Researcher: How does this 94-residue minibinder sit on its target, a DUF433 domain-containing protein from Chloroflexota?

Target: MQEKIMIPMYTYHLLQKRAKEMHATPDSMAETIIRLQLGSTKYIEQRPTSAGLQAYLRGTRVAVRHVAAFIKAGRTAEEITREDLPHLPISAIYEAVAYYYDHQEEIEAEIDANTSDAVHEQLRNMLSVEQFAHLTGQMA

Starting design: MSNRKNGLFIFLDYDAEEDEIDLDIIDARRGKMVDLAYDLDTRELFDVSHNDEREPLGKFDSAIEAVDFVFDNRIGDFGPSAEDLRALVYELLQ

Computed backbone of the complex, before any changes:
């Protein structure tokens, strides 16, 4: 049983172009792309944060941006597993690295978002005045 | 922080479900990372870096005082990067 969806002509042309490059049909290319983008990975999950959904290693407090920070500093996946995040299996680290390379603009934006002005604006929108004052020590 | 060439990163986020501030302090070049959770209601600080355990570190009137305790007691063993990391955390919290 197959279902159909309606997409704009521009989007169909993108699929058609990519399908020709891959020696595939638009239908099979769409299924591949949708499954890769919407399919669950073994280790990666999207988790709500103050800045929206962000990628984490399932069941841990380790985000893909944490792994990316180590990679950007020149650490290898083996070093990360052995020394930096030893509670994680190497397969999880490699999956996070793969996610980072497939979503570099997203992850780089997460890393870049931690300026004092940006952080304060997000926290002001989410915290009460009293809570924000306790965070910064203003009310004490 | 935008200072990527130094390999020092501070990530701060509010977790609405737990009503806590999550703070990650990272020296990526040296492979050092400390994950902290500061409960805004109880004002209790936890080290959450290891094995999903919450290690209580103490009670502090503000997140700034909690951060001072972390660096004063050399939690995370940041060594030469500790002063720079502390300054970056202050910049985010002030």
């Amino acid at each position: 049983m197959q279902e159909k969806i309606m997409i704009p002509m521009y989007t169909y042309h993108l699929l058609q172009k990519r399908a020709k490059e891959m020696h595939a049909t638009p239908d099979s290319m769409a299924e591949t792309i949708i499954r890769l983008q919407l399919g669950s990975t073994k280790y990666i999950e999207q988790r709500p944060t103050s800045a929206g959904l962000q990628a984490y290693l399932r069941g841990t407090r380790v985000a893909v941006r944490h792994v990316a920070a180590f990679i950007k500093a020149g650490r290898t996946a083996e070093e990360i597993t052995r020394e930096d995040l030893p509670h994680l299996p190497i397969s999880a680290i490699y999956e996070a690295v793969a996610y980072y390379y497939d979503h570099q603009e997203e992850i780089e934006a997460e890393i870049d978002a931690n300026t004092s002005d940006a952080v304060h604006e997000q926290l002001r929108n989410m915290l009460s005045v009293e809570q924000f004052a306790h965070l910064t020590g203003q009310m004490a | 922080m935008s200072n990527r060439k130094n390999g020092l990163f501070i990530f701060l986020d509010y977790d609405a479900e737990e009503d806590e501030i999550d703070l990650d302090i990272i020296d990526a070049r040296r492979g050092k990372m400390v994950d902290l959770a500061y409960d805004l209601d109880t004002r209790e600080l936890f080290d959450v870096s290891h094995n999903d355990e919450r290690e209580p570190l103490g009670k502090f009137d503000s997140a700034i005082e909690a951060v001072d305790f972390v660096f004063d007691n050399r939690i995370g063993d940041f060594g030469p990067s500790a002063e720079d990391l502390r300054a970056l955390v202050y910049e985010l919290l002030q």

Modeller: Every structure and binding outcome here is computed, not measured. The binder lays its strands against the target's helices. Its Phe9 and Phe11 meet target Ile111, Ile26 and Ala28 cover target Phe70, and Asp24 hydrogen-bonds to target His66. Its Glu20 and Asp22 form salt bridges with target Arg61.

Researcher: What does the first round, F9Y+D24A+G31Y, do?

Modeller: The design is less likely to bind, by the model, so the start stays. Binder Tyr9 keeps phenylalanine's contacts, and Tyr31 rests on target Phe70, Arg75 and Asp84, which glycine only grazes. Binder Ala24 cannot hydrogen-bond to target His66, a possible cause.

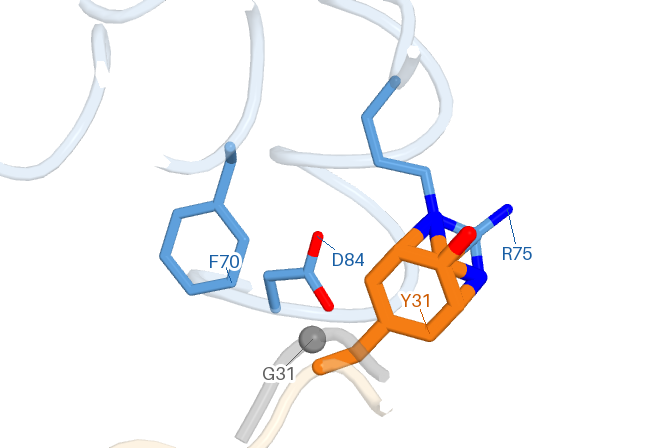
G31Y beside target Phe70, Arg75 and Asp84, with the old side chain gray, the new orange and target residues blue. Dashes in these pictures mark polar contacts in a single prediction; the text counts only contacts that most of the models share.

Researcher: And E20Y+I64V+L92Y?

Modeller: By the model it is far more likely to bind, and it becomes the best design so far. Binder Leu92 lies on target Thr115 and Val119; tyrosine lies on Thr115 and Ser116 and adds hydrogen bonds to Asn114 and Ser116. A ring with a hydroxyl plausibly suits that polar stretch. Binder Tyr20 trades the salt bridge to target Arg61 for a hydrogen bond, and Val64 settles against target Thr136, so the credit cannot be assigned.

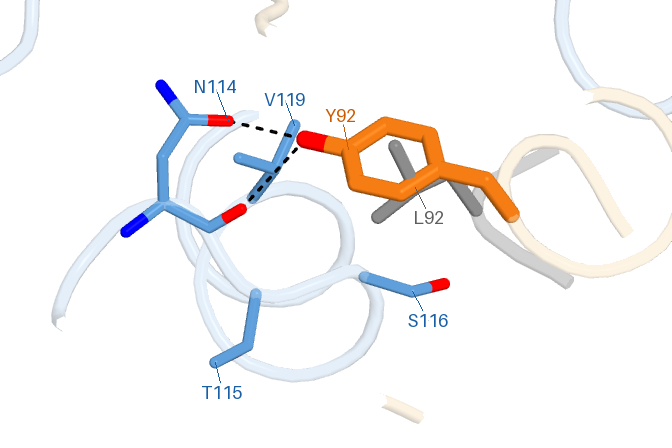
L92Y with target Asn114, Thr115, Ser116 and Val119.

Researcher: What about A37D+D52N+E91S on that design?

Modeller: The modelled chance of binding is about the same, so nothing is kept. Binder Asp37 gains a salt bridge to target Arg61 and Asn52 reaches target Thr60, but Met1 loses target Ser116, perhaps offsetting them.

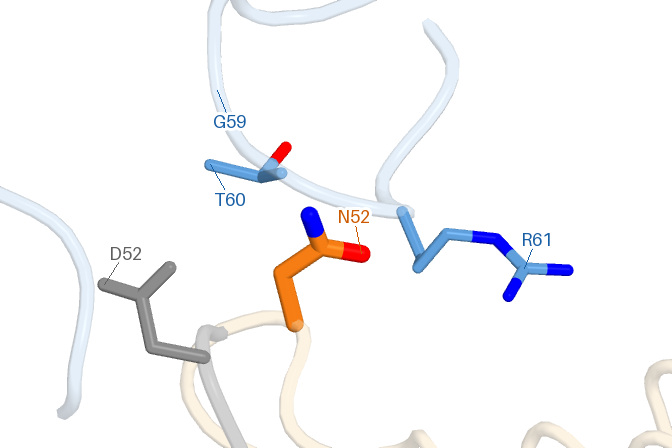
D52N near target Gly59, Thr60 and Arg61, with the old binder laid onto the new pose.

Researcher: And F9Y+A37D+E91S?

Modeller: It is about as likely to bind, by the model, and is set aside. Binder Tyr9 covers target Ala69 and Ile111 as phenylalanine does, Ser91 stays marginal, and Asp37 again pairs with target Arg61 without evident benefit.

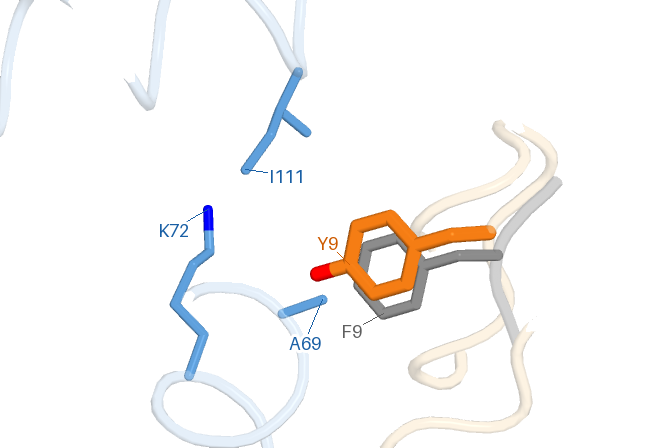
F9Y with target Ala69, Lys72 and Ile111.

Researcher: How does N3F+R30N+Y92Q fare?

Modeller: The model makes it far less likely to bind. Binder Phe3 loses asparagine's hydrogen bonds to the target backbone at Ile111 and Asn114. Binder Gln92 still bonds to target Asn114 but leaves Thr115, suggesting that the ring offers more than hydrogen bonding.

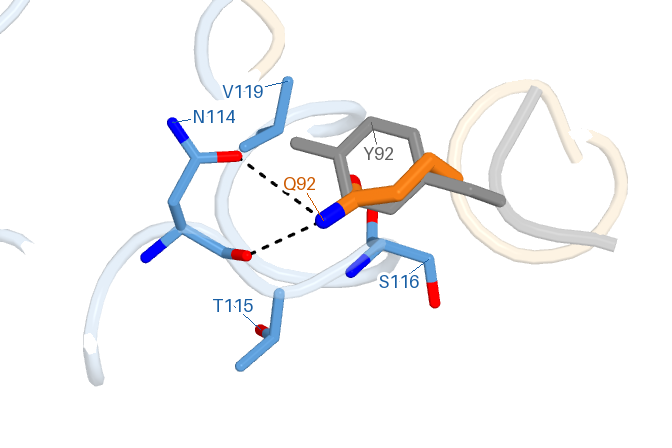
Y92Q with target Asn114, Thr115, Ser116 and Val119.

Researcher: And D39N+V89A+Y92M?

Modeller: Binding is less likely, by the model. Binder positions 39 and 89 make no lasting target contact before or after. Binder Met92 lies along target Asn114 to Ser116 but lacks tyrosine's hydrogen bonds to Asn114, so bulk alone may not suffice.

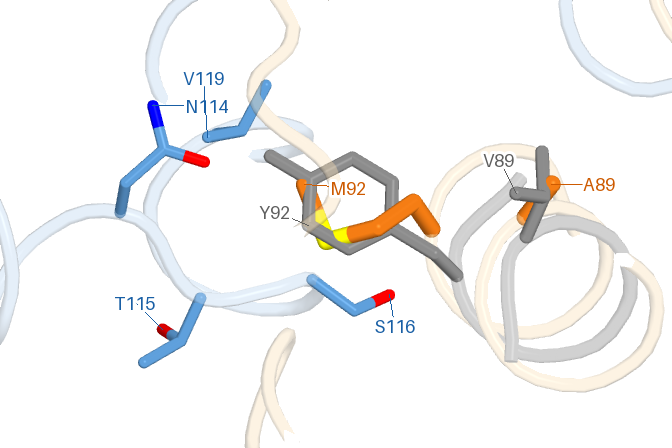
Y92M+V89A with target Asn114, Thr115, Ser116 and Val119.

Researcher: What comes of F11E+D24H+R29V?

Modeller: This too is predicted less likely to bind. Binder Glu11 gains a salt bridge to target Arg65 and a hydrogen bond to His66, but gives up the ring's packing against both and Ile111. Binder His24 loses aspartate's hydrogen bond to target His66. Either loss could be responsible.

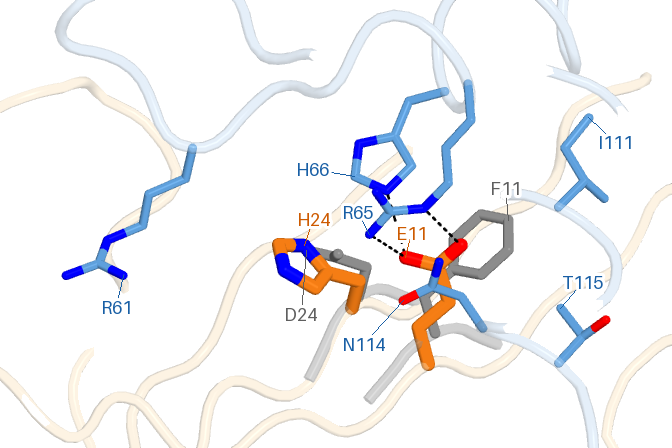
F11E+D24H with target Arg65, His66, Ile111 and Asn114.

Researcher: And R30E+G31F+Q94N?

Modeller: By the model, binding becomes far less likely. Binder Phe31 presses on target Arg75, Glu79, Glu83 and Asp84, while Ala28 leaves target Ala69. A nonpolar ring, with binder Glu30 next door, probably suits this mostly acidic patch poorly.

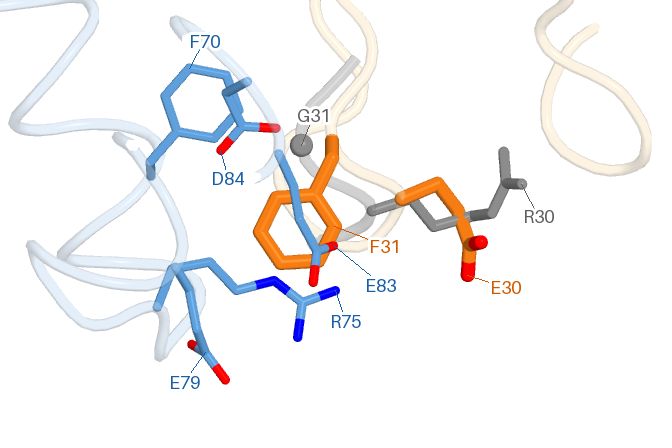
G31F+R30E with target Arg75, Glu79, Glu83 and Asp84.

Researcher: What does Y20A+N51L+L93A do?

Modeller: It leaves the design far less likely to bind, by the model. Binder Ala20 loses the hydrogen bond to target Arg61, Leu51 loosens from target Thr60, and Ala93 loses a backbone hydrogen bond to target His120. Leucine may help hold that backbone in place.

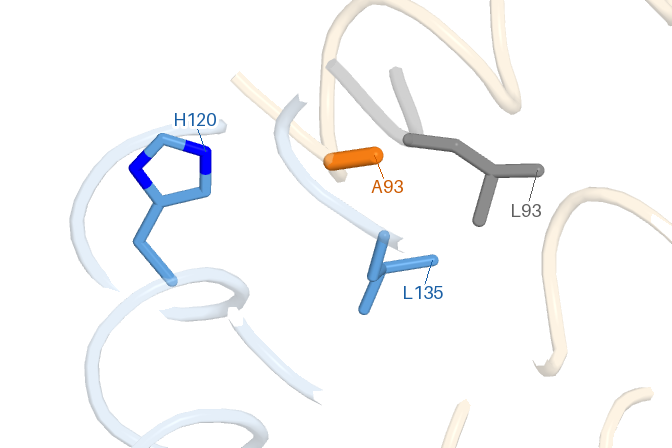
L93A with target His120 and Leu135.

Researcher: And R4K+A28G+R43F?

Modeller: The predicted likelihood of binding hardly moves, so the second round's design stands. Binder Lys4, like arginine, pairs with target Asp112 while sitting near the positive Lys72. Binder Phe43 keeps the contact with target His134, and Gly28 loosens from target Ala69 and Phe70 at no apparent net cost.

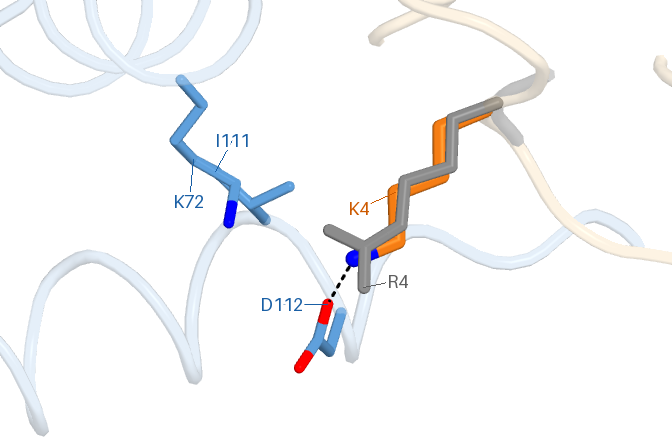
R4K with target Lys72, Ile111 and Asp112.

Researcher: How about R4H+F9Y+D35S?

Modeller: This is more likely to bind, by the model, and becomes the best design so far. Binder His4 hydrogen-bonds to target Asp112 in place of the salt bridge and, being mostly neutral, may relieve repulsion from target Lys72. Binder Tyr9 keeps the same partners, and Ser35 gives up a salt bridge to target Arg61. No replacement is tested alone, so the cause is uncertain.

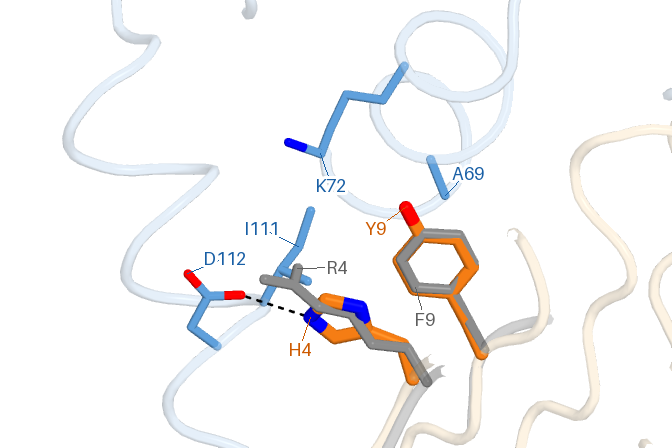
R4H+F9Y with target Ala69, Lys72, Ile111 and Asp112.

Researcher: And N51L+K59T+E91S from there?

Modeller: The model finds binding about equally likely, and none is kept. Binder Leu51 rests on target Thr60 as asparagine does, position 59 stays off the interface, and 91 still only brushes target Ser116.

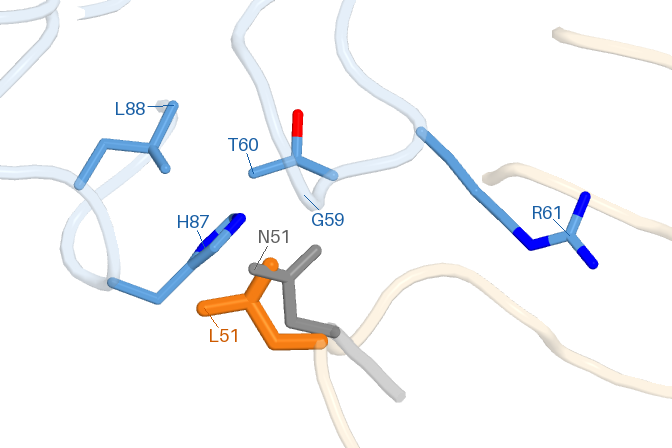
N51L with target Gly59, Thr60 and Arg61.

Researcher: What about I10V+D52N+E83P?

Modeller: Predicted binding is again essentially unchanged. Binder Asn52 gains a hydrogen bond to the backbone of target Gly59, while positions 10 and 83 have little or no target contact either way.

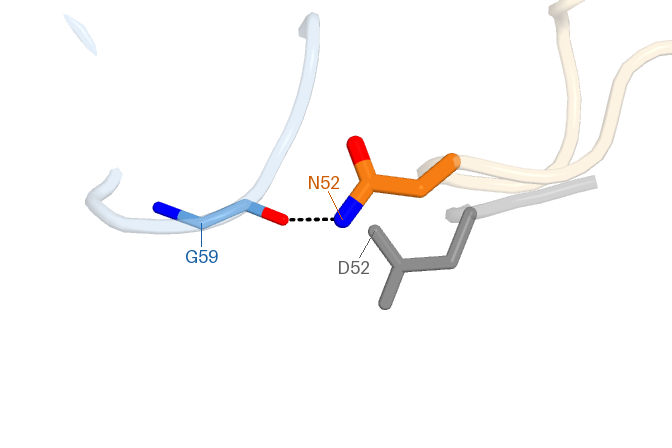
D52N with target Gly59.

Researcher: And D24E+A28I+Y38F?

Modeller: That design is far less likely to bind, by the model. Binder Glu24 keeps the charge but loses the hydrogen bond to target His66, suggesting that length matters. The bulkier binder Ile28 adds target Ala73 and may disturb the fit, since His4 loses its bond to target Asp112 and Tyr9 leaves target Ile111.

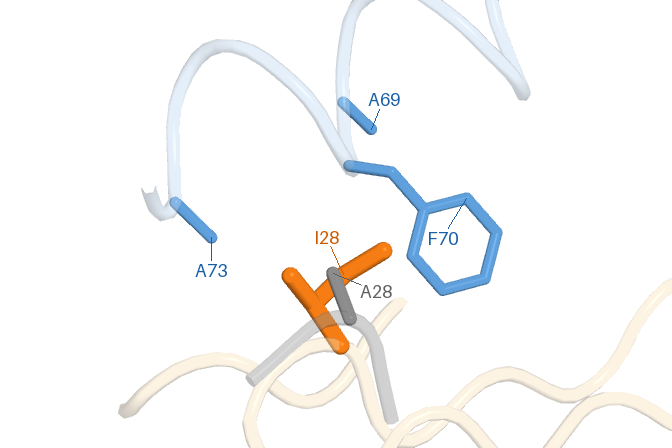
A28I with target Ala69, Phe70 and Ala73.

Researcher: How does A37D+Y38F+N51L fare?

Modeller: It comes out level in the model and is dropped. Binder Asp37 adds its salt bridge to target Arg61, while Leu51 slips off target Thr60. Y38F appears tolerated here, which points to the other replacements in the previous round.

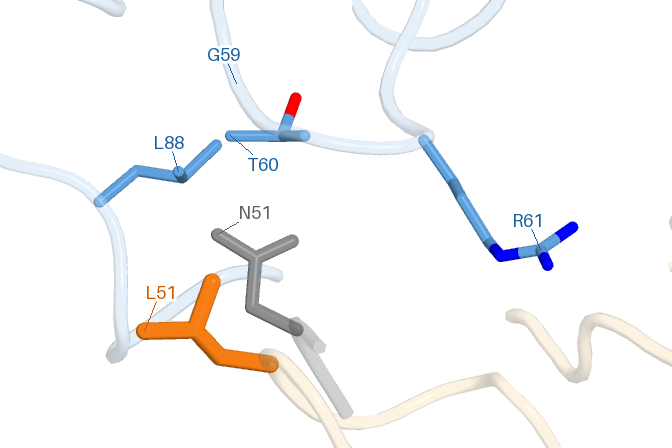
N51L with target Gly59, Thr60, Arg61 and Leu88.

Researcher: And N3V+Y20N+N51Y?

Modeller: The model rates it less likely to bind. Binder Val3 has no amide to bond with the backbone of target Ile111, Asn20 seems too short to reach target Arg61, and Tyr51 leaves target Thr60.

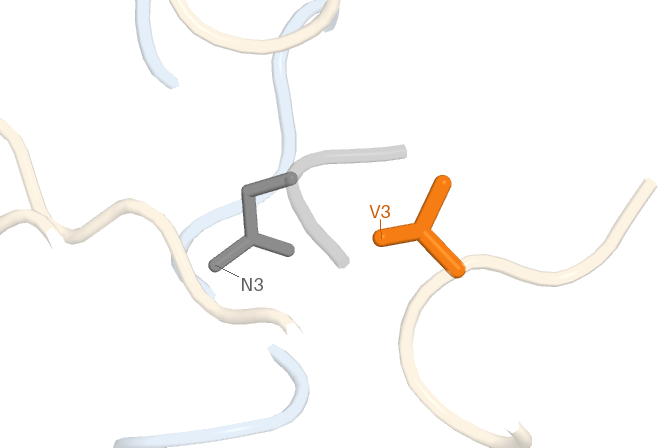
N3V, with the old binder laid onto the new pose and no target residue close enough to draw.

Researcher: What about R29Y+R30W+Q94H?

Modeller: Binding is about as likely as before, by the model, so these are not kept. Binder Tyr29 firms up a faint contact with target Ala73, His94 gains a hydrogen bond to target Gln138, and Trp30 finds no partner. The contacts do not explain the lack of gain.

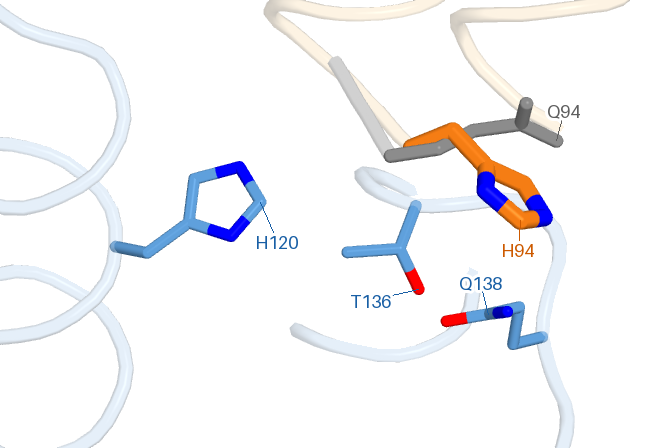
Q94H with target His120, Thr136 and Gln138.

Researcher: Which design is best overall?

Modeller: The one carrying E20Y+I64V+L92Y and R4H+F9Y+D35S. By the model it is far more likely to bind than the start, and its interface is confidently predicted.

Final design: MSNHKNGLYIFLDYDAEEDYIDLDIIDARRGKMVSLAYDLDTRELFDVSHNDEREPLGKFDSAVEAVDFVFDNRIGDFGPSAEDLRALVYEYLQ

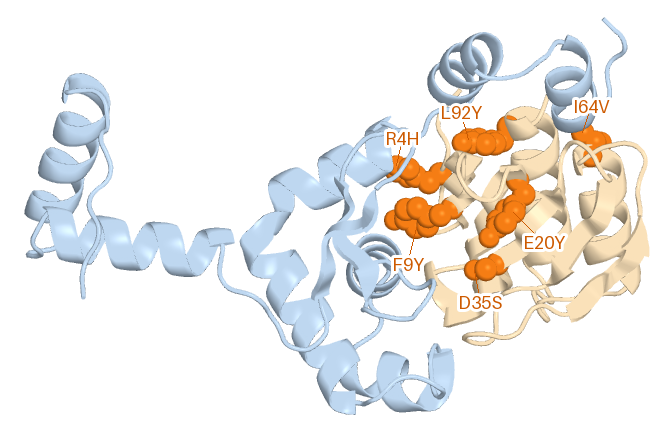
The final complex, with the target pale blue, the binder pale orange and side chains that differ from the start as orange spheres.

Researcher: What does this target want from a binder?

Modeller: The replacements come in groups, so these preferences are inferred. The predictions favor aromatic rings at binder 9 and 11 against target Ile111, with Ile26 and a small residue at 28 over target Phe70. Around these they favor hydrogen bonds of suitable reach: binder Asp24 to target His66, Tyr92 to target Asn114, Tyr20 to target Arg61, Asn3 to the target backbone, and a mostly neutral His4 to target Asp112.

They disfavor rings at binder 31, shortening 20, and replacing Asn3, Asp24 or Tyr92 with the alternatives tried. An extra salt bridge from binder 37 to target Arg61 brings no predicted gain.